# Tuning an antibody against SH3 domain-binding glutamic acid-rich-like protein 3

A tyrosine beside a glutamate on a helix marks one end of this site on SH3 domain-binding glutamic acid-rich-like protein 3, from percomorph fish. From there the site runs across strands and loops to another helix.

Target sequence: MQDGKLCPNLFTLSASSSLHTSRQDTAAFSVFFFTKTCFYLYWKITFKMAEKTVSVYMASVSGSLEMKKSQDRIFSVLSSKKIPFKAVDITQDSEYKDLMRKIAGNPTALPPQICNGDQYCGDFAAFENAVELNQLEQFLKL

Starting antibody Fv: VH: QVQLQESGPGLVKPSQTLSLTCSFSGFSLSDRPYSIGWIRQPSGKGLEWLAHIFRSGKTNYNPSLKSRLTISKDTSKNQVSLKITSVTAADTAVYFCARAEGLATGFDSWGQGTLVTVSS VL: DIQMTQSTSSLSASVGDRVTITCRASQSVGYGVNWYQQKPGKAVKLLIYWASQLESGVPSRFSGSGSGTDYTLTISSLQQEDFATYFCQQSFGSPLTFGQGTKLEIK

A model of the two together, with the target as the first chain:
């Protein structure tokens, strides 16, 4: 998240939770951190960082029924919980497989692998464990 | 803001080569595993995928047009180009370029399109 | 080639209606179906990807469903700005293919 940054100077409690978008909010980076609209802009910063998308590296053509079942289980769970994700099919380009293995830190990793941006979340076993423990959002780094 | 813009000749004579350029901004192919594709639409008709090129430089072509198509990229200029050789009236269409991440996510950003007419 | 068929080429509806547009693949494409909106003079807009995932910035009244061969796009309460042509597209196999389009018109 946003580390070490606070709403410095001009940090006065807004008299209301009503925030307004100033005309300069898109261009005024310092105003973004220093105005009475800090709560609303803080929310927008958090929302922007949360826009990093969960990615599921997968193989659409798989020689393993277990791999297919694991992938479908992940898709089903994420869809039912309305968690946005993008499927990345490693059979379309070997660079996707290389990227999956780089993010996982495992040169022999096989799909499915779950990431949030460039951050590794885990494989299917870790995913299922997170679901069972009601820690899925923490596991996905959301 | 992600933007893509097509540029092309507008009018091309039959049998000539059609050259199109997609210029984009707000992202770089080096940042994420994006691909850039070309799609065309004849007047009043549906969409036809032509080709795409991945960040790695791998290319895929529509088999029905493969012998006539060449897609290439210039990552430093944020440009992708398409050439179609030996054009006929059937190649008259609006041509779009569009971005995808791995294609499984669909084409998430499109240019406005550029009309190309093949006429003698 | 995998054919994507939108059996309805034109559909009339009123603001506030629930609208469903269908798309059928000639063979299974799993979740590899995307939906686009096209308006004259505007860039094509991605609405739904991976059969059911809502693209960022797209209103929640749009939803997608299906797997295998049968797919739907649903608009839960039609708005004035939703009158457009809608295309499905499969990204499971090469070549990538689009449905013929369904034009949604004001009744």
């Amino acid at each position: 998240m946003q580390d070490g940054k606070l709403c410095p100077n001009l940090f006065t409690l807004s008299a209301s939770s009503s925030l307004h978008t100033s005309r300069q909010d898109t261009a005024a980076f310092s105003v973004f951190f220093f105005t009475k609209t800090c709560f609303y802009l803080y929310w927008k910063i958090t929302f922007k960082m949360a826009e990093k998308t969960v990615s599921v590296y997968m193989a659409s053509v798989s020689g393993s029924l277990e791999m297919k079942k694991s992938q479908d289980r992940i898709f089903s769970v994420l869809s039912s919980k309305k968690i946005p994700f993008k499927a990345v099919d490693i059979t379309q380009d070997s660079e996707y497989k290389d990227l999956m293995r780089k993010i996982a830190g495992n040169p022999t990793a096989l799909p499915p692998q779950i990431c949030n941006g460039d951050q590794y979340c885990g494989d299917f076993a870790a995913f299922e464990n997170a679901v069972e423990l009601n820690q899925l959002e923490q596991f996905l780094k959301l | 803001q992600v933007q893509l813009q097509e540029s092309g000749p507008g009018l091309v004579k039959p049998s000539q080569t059609l050259s199109l350029t997609c210029s984009f901004s707000g992202f770089s192919l080096s940042d994420r595993p994006y691909s850039i594709g070309w799609i065309r639409q004849p007047s009043g008709k549906g969409l036809e995928w032509l080709a795409h090129i991945f960040r790695s430089g791998k290319t895929n072509y529509n088999p029905s047009l493969k012998s006539r198509l060449t897609i290439s990229k210039d990552t430093s200029k944020n440009q992708v180009s398409l050439k179609i050789t030996s054009v006929t009236a059937a190649d008259t269409a609006v041509y779009f370029c569009a971005r995808a991440e791995g294609l499984a996510t669909g084409f998430d950003s499109w240019g406005q399109g550029t009309l190309v007419t093949v006429s003698s | 080639d995998i054919q994507m068929t939108q059996s309805t080429s034109s559909l009339s509806a009123s603001v506030g209606d629930r609208v469903t547009i269908t798309c059928r693949a000639s063979q299974s494409v799993g979740y590899g179906v995307n939906w686009y909106q096209q308006k004259p003079g505007k860039a094509v807009k991605l609405l739904i990807y991976w059969a059911s995932q809502l693209e960022s910035g797209v209103p929640s009244r749009f939803s997608g469903s299906g797997s295998g061969t049968d797919y739907t796009l649903t608009i839960s309460s039609l708005q004035q700005e939703d009158f457009a042509t809608y295309f499905c597209q499969q990204s499971f196999g090469s070549p990538l293919t689009f449905g013929q389009g369904t034009k949604l018109e004001i009744k």

Antibody residues are marked HC (heavy chain) or LC (light chain) and numbered sequentially along each chain; unmarked residues belong to the target. Every structure here is predicted, and every binding outcome is inferred from those structures rather than measured.

## 1. HC F54H + G102S + A104P + D108E

Q: Suppose these substitutions were present. Would the starting antibody become a poorer binder?

A: Yes, a far poorer one, by prediction. Originally HC F54 lies against Q92, D93 and Y96, and HC A104 against A87, while HC G102 grazes Q92 and Y96 and HC D108 grazes K86. The candidate cannot be placed reliably, and no single substitution can be blamed.

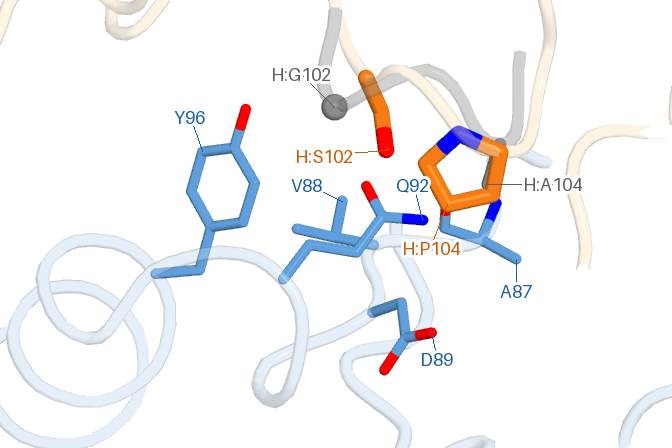
HC A104P + G102S overlaid on the earlier pose, with old side chains gray, new ones orange, and target A87, D89, Q92 and Y96 blue. Dashes in these pictures mark polar contacts in a single prediction; some don't hold up in repeat predictions, and the text doesn't count them.

## 2. HC R55Y

Q: Does HC R55Y represent an improvement in binding?

A: No, a large predicted regression. HC R55, in CDR-H2, forms a salt bridge with E95. Neutral tyrosine cannot pair charges, which may be why no dependable complex emerges.

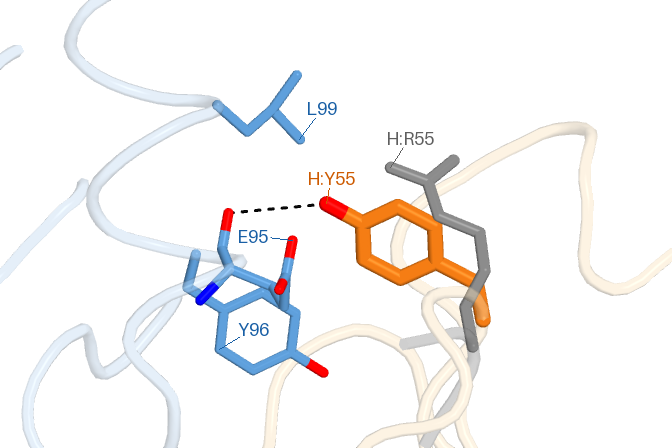
HC R55Y beside E95, Y96 and L99.

## 3. HC F54N + S56Y + T105W + LC W50I

Q: Should I expect this set to leave binding intact, or change it?

A: Expect a change, much for the worse. It replaces HC F54 against Y96, HC S56 hydrogen-bonding to D93, HC T105 against K86, and LC W50 covering M58, F75, F85 and A87. Losing aromatic rings while enlarging small residues plausibly spoils the fit, but the new arrangement is uncertain.

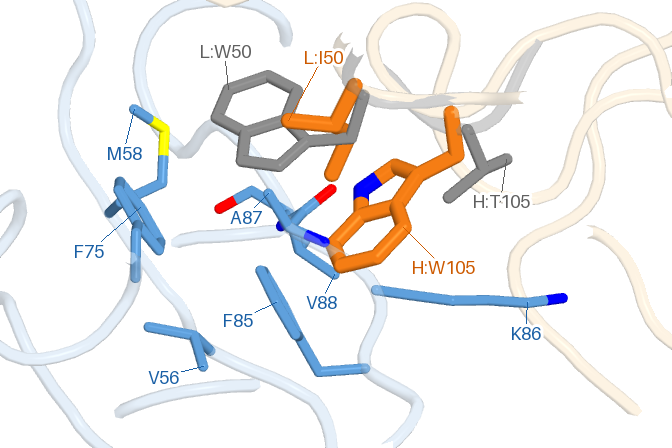
HC T105W + LC W50I overlaid on the earlier pose, near M58, F75, F85 and K86.

## 4. HC S35A + T105S + LC Q53N + F92W

Q: Does this candidate hold on to the target more tightly?

A: Seemingly yes, with a large predicted gain. HC T105S trades packing against K86 for a hydrogen bond to the A87 backbone. LC Q53N stays against F85 and moves its hydrogen bond from S79 to the F85 backbone. LC F92W turns a glancing touch on S60 into packing, while HC S35A has no steady contact before or after.

Elsewhere, HC S56 stops packing against E95, and LC Y49 loses its bond to the F85 backbone. Short polar side chains may suit this strand's backbone, though none is tested alone here. All four substitutions carry forward as the working design.

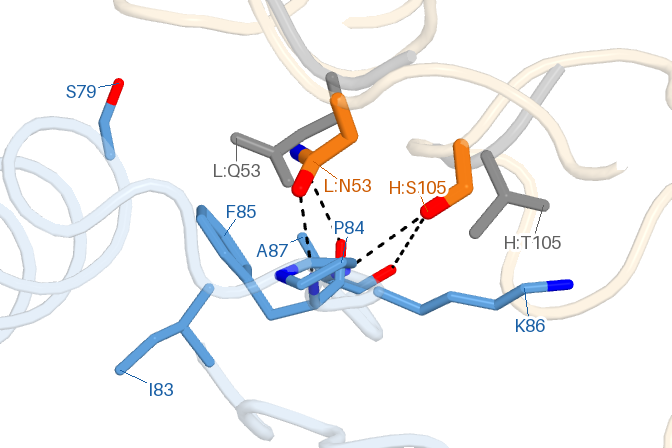
LC Q53N + HC T105S near S79, F85, K86 and A87.

## 5. LC N53Y

Q: Suppose LC N53Y were present. Would binding suffer?

A: Yes, severely, in the prediction. LC N53, in CDR-L2, rests against F85 and bonds to its backbone. A bulky ring probably cannot reproduce that close polar fit, although the candidate's placement is too doubtful to tell.

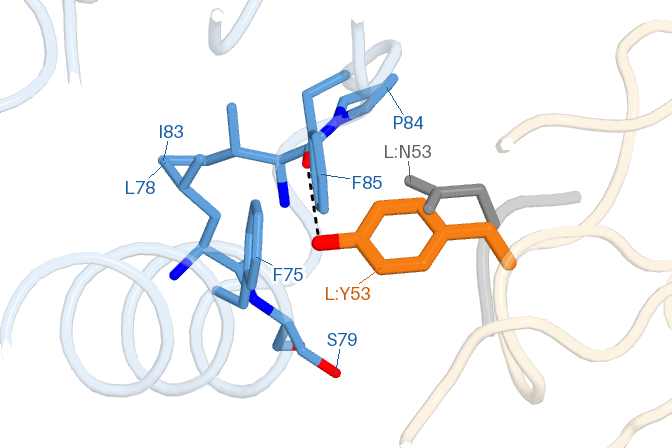
LC N53Y among F75, S79, P84 and F85.

## 6. HC F54G + L103N + S105T + LC W92F

Q: Is this combination an improvement?

A: No, a steep computed regression, with no trustworthy pose. It removes the HC F54 ring from Q92, D93 and Y96, and alters HC L103, which skims Q92. It also reverts HC S105, bonded to the A87 backbone, and LC W92, resting on S60. Any of these could contribute.

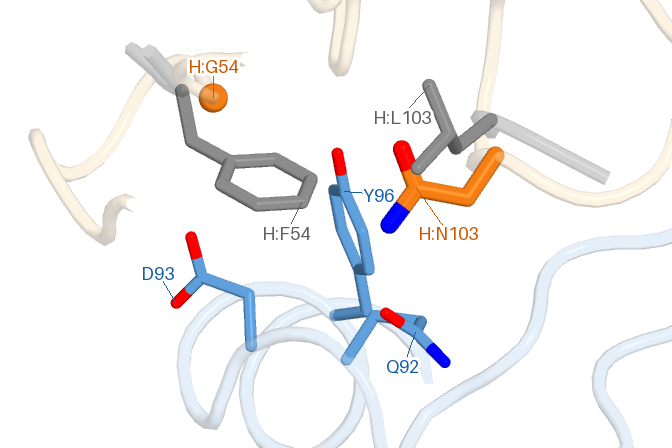
HC L103N + F54G near Q92, D93 and Y96.

## 7. HC R55K

Q: Should I expect HC R55K to leave binding intact?

A: No, expect a large change for the worse. Lysine keeps the salt bridge with E95 and packs against it, and LC N53 gains contact with P84, so the contacts do not explain the drop. With tyrosine also faring badly, arginine's reach or broad guanidinium group may matter beyond charge.

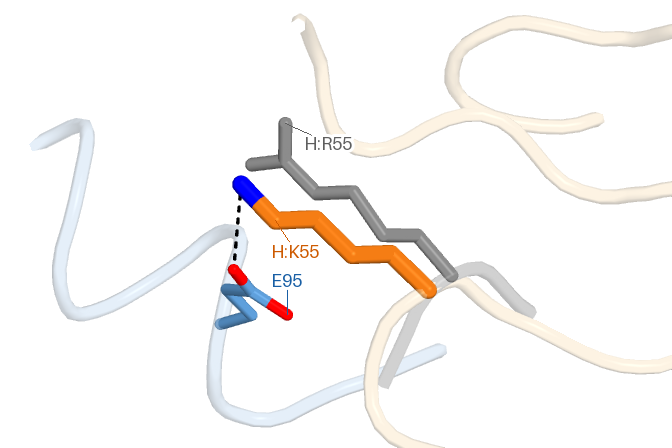
HC R55K beside E95.

## 8. HC N60D + E101H + S105E + LC W50I

Q: Does this candidate grip more tightly?

A: Seemingly not; its predicted grip loosens greatly. In the working design, HC N60 brushes Q92, HC E101 forms a salt bridge with K86, HC S105 bonds to the A87 backbone, and LC W50 covers the hydrophobic patch around F75. Several of these interactions may be lost, but the candidate's own contacts remain unresolved.

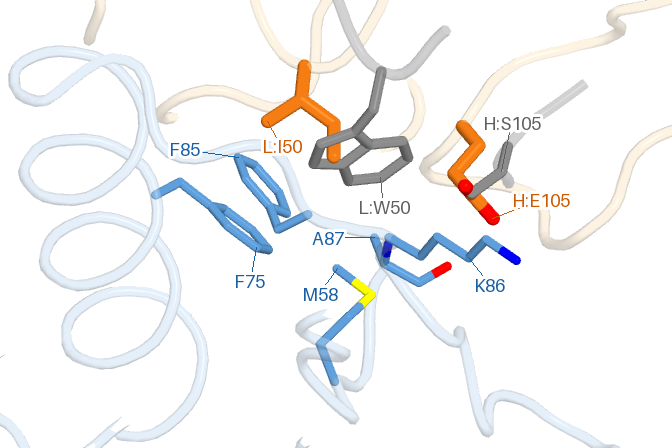
LC W50I + HC S105E near M58, F75, F85, K86 and A87.

## 9. HC A104V

Q: Suppose HC A104V were present. Would the antibody be a poorer binder?

A: Yes, a much poorer one, as modelled. In CDR-H3, HC A104 sits against A87. Valine keeps that contact and reaches D89, while LC Y49 gains contact with F85. More contact need not help: a branched, nonpolar group may crowd the strand or shield D89 from water.

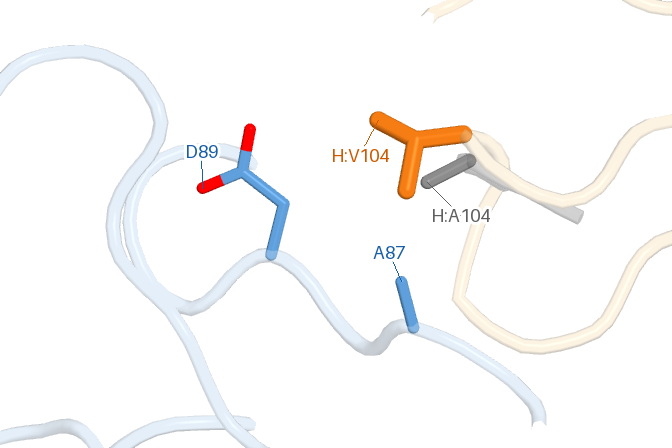
HC A104V beside A87 and D89.

## 10. LC W50Y

Q: Does LC W50Y represent an improvement?

A: Yes, a predicted improvement, and it joins the working design. Tyrosine gives up tryptophan's contact with M58 but keeps F75, F85 and A87, and LC Y31 now meets D72. The smaller aromatic ring may cover the patch while letting neighbouring CDR-L1 settle closer.

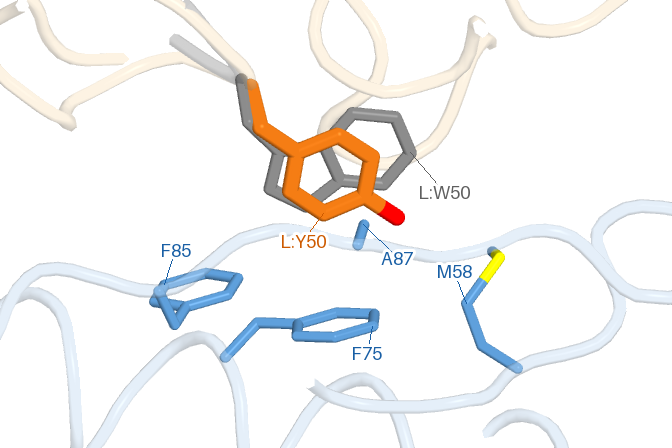
LC W50Y among M58, F75, F85 and A87.

## 11. HC F54R + LC S52D + N53Q + W92Y

Q: Should I expect these substitutions to preserve binding, or change it?

A: Expect it to worsen sharply. Charges replace the HC F54 ring beside Y96 and the LC S52 hydroxyl bonded to S79. LC N53 lengthens at the F85 backbone, and LC W92 shrinks at S60. Without a credible model of the complex, their effects cannot be traced.

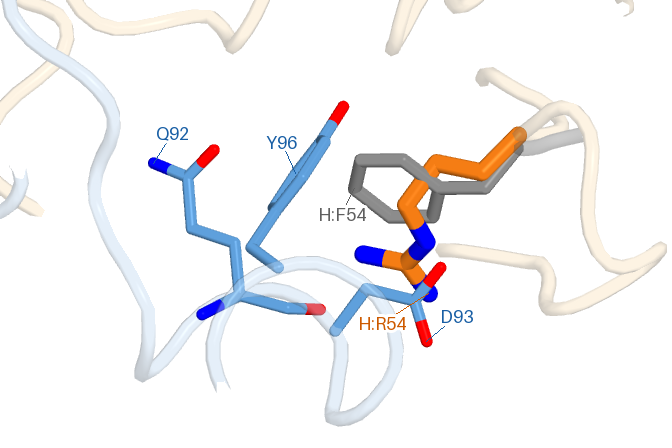
HC F54R overlaid on the earlier pose, near Q92, D93 and Y96.

## 12. LC G30S

Q: Does the LC G30S candidate hold on more tightly?

A: Seemingly yes; predicted binding improves, and the substitution is kept. Glycine at this CDR-L1 position makes no lasting contact, whereas serine hydrogen-bonds to K68 and D72. LC W92 also gains packing against K68. A small hydroxyl appears well suited to this charged helix face.

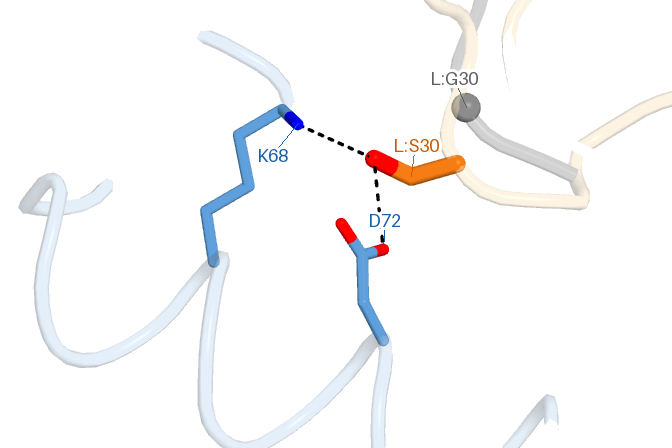
LC G30S beside K68 and D72.

## 13. HC E101D

Q: Suppose HC E101D were present. Would binding be poorer?

A: No, it is predicted to be about as good as before. In the current working design, HC E101 only grazes Y96. Aspartate forms a salt bridge with K86, but the HC G102 backbone loses its hydrogen bond to Y96. Gain and loss may cancel, and glutamate stays.

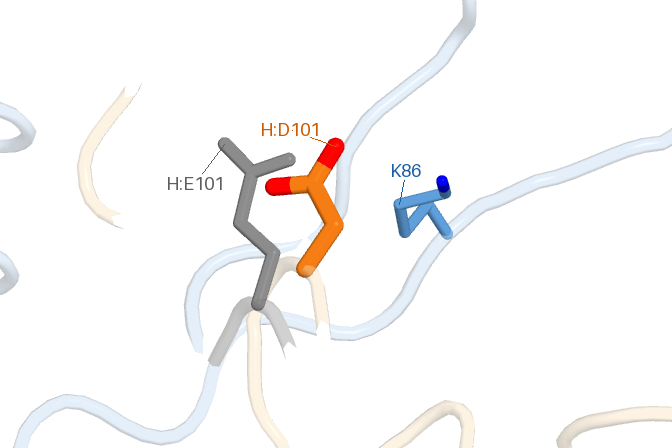
HC E101D beside K86.

## 14. HC P33V + L103Q + A104R + LC Y49M

Q: Does this candidate improve binding?

A: No, it is a large predicted regression. HC P33V keeps its Y96 contacts and adds E95, HC L103Q adds a hydrogen bond to its Q92 packing, and LC Y49M stays against K86. HC A104R leaves A87 for M58 and D89, while LC S30 and LC W92 lose their hold on K68. The bulky arginine may shift the interface, consistent with valine's result, but it is not tested alone.

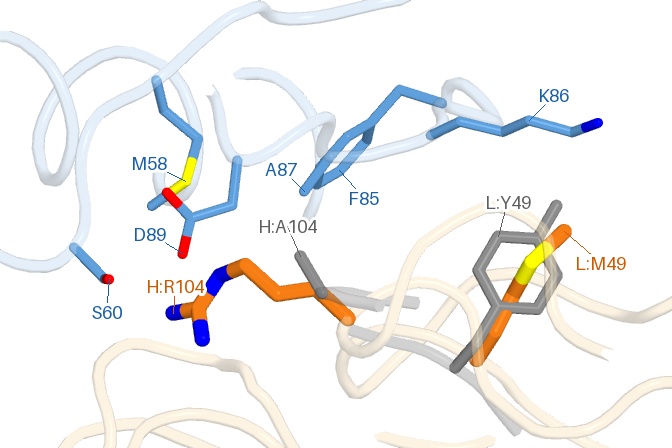
HC A104R + LC Y49M near M58, K86, A87 and D89.

## 15. LC S28R + Y49D + Y50W + G93A

Q: Should I expect this set to leave binding intact, or change it?

A: Expect a change, greatly for the worse. LC Y49D swaps packing against K86 for a salt bridge, and LC E55 also pairs with K86. LC Y50W regains M58, LC G93A still skims V61, and LC S28R loses a faint touch on K68. Restoring the less favored tryptophan and losing the bond from LC S30 to K68 may contribute, though neither clearly explains so large a drop.

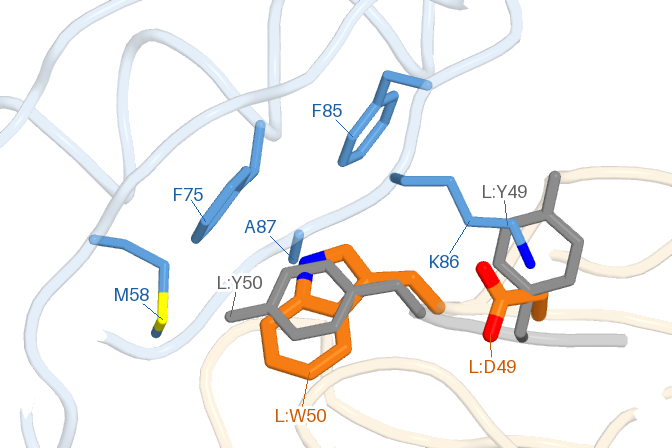
LC Y50W + Y49D near M58, F75, F85 and K86.

## What the predictions favor

The best design carries HC S35A + T105S + LC G30S + W50Y + Q53N + F92W. It is predicted to bind far better than the start, with a confidently modelled interface.

Final sequence: VH: QVQLQESGPGLVKPSQTLSLTCSFSGFSLSDRPYAIGWIRQPSGKGLEWLAHIFRSGKTNYNPSLKSRLTISKDTSKNQVSLKITSVTAADTAVYFCARAEGLASGFDSWGQGTLVTVSS VL: DIQMTQSTSSLSASVGDRVTITCRASQSVSYGVNWYQQKPGKAVKLLIYYASNLESGVPSRFSGSGSGTDYTLTISSLQQEDFATYFCQQSWGSPLTFGQGTKLEIK

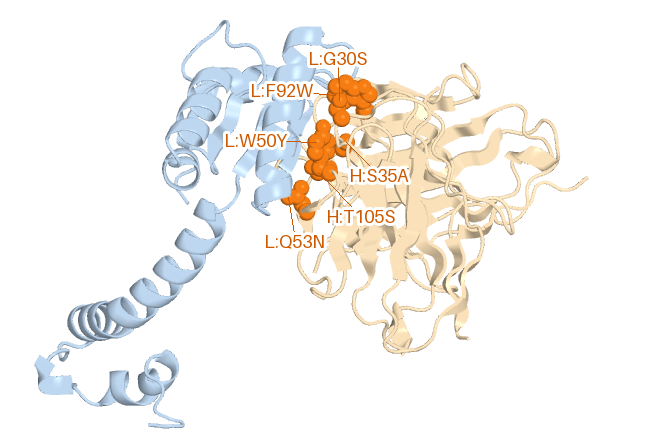
The whole final complex, with the target pale blue, the antibody pale orange, and side chains that differ from the start as orange spheres.

Around Y96, the predictions favor keeping aromatic HC F54, though it is only ever replaced alongside other residues, and specifically arginine at HC 55, facing E95. HC S56 and HC K58 supply hydrogen bonds nearby, as do the backbones of HC P33 and HC G102.

Along the strand from F85 to A87, they favor compact side chains: alanine at HC 104, with serine at HC 105 and asparagine at LC 53 bonding to the target backbone. The F75 and F85 patch prefers tyrosine to tryptophan at LC 50. Serine at LC 30 engages K68 and D72, while LC W92 lies across M58, S60, V61 and K68.

The predictions argue against adding bulk at HC 104 or LC 53, stripping aromatic rings from the interface, or treating lysine as a stand-in for HC R55. An extra contact or salt bridge does not by itself improve predicted binding.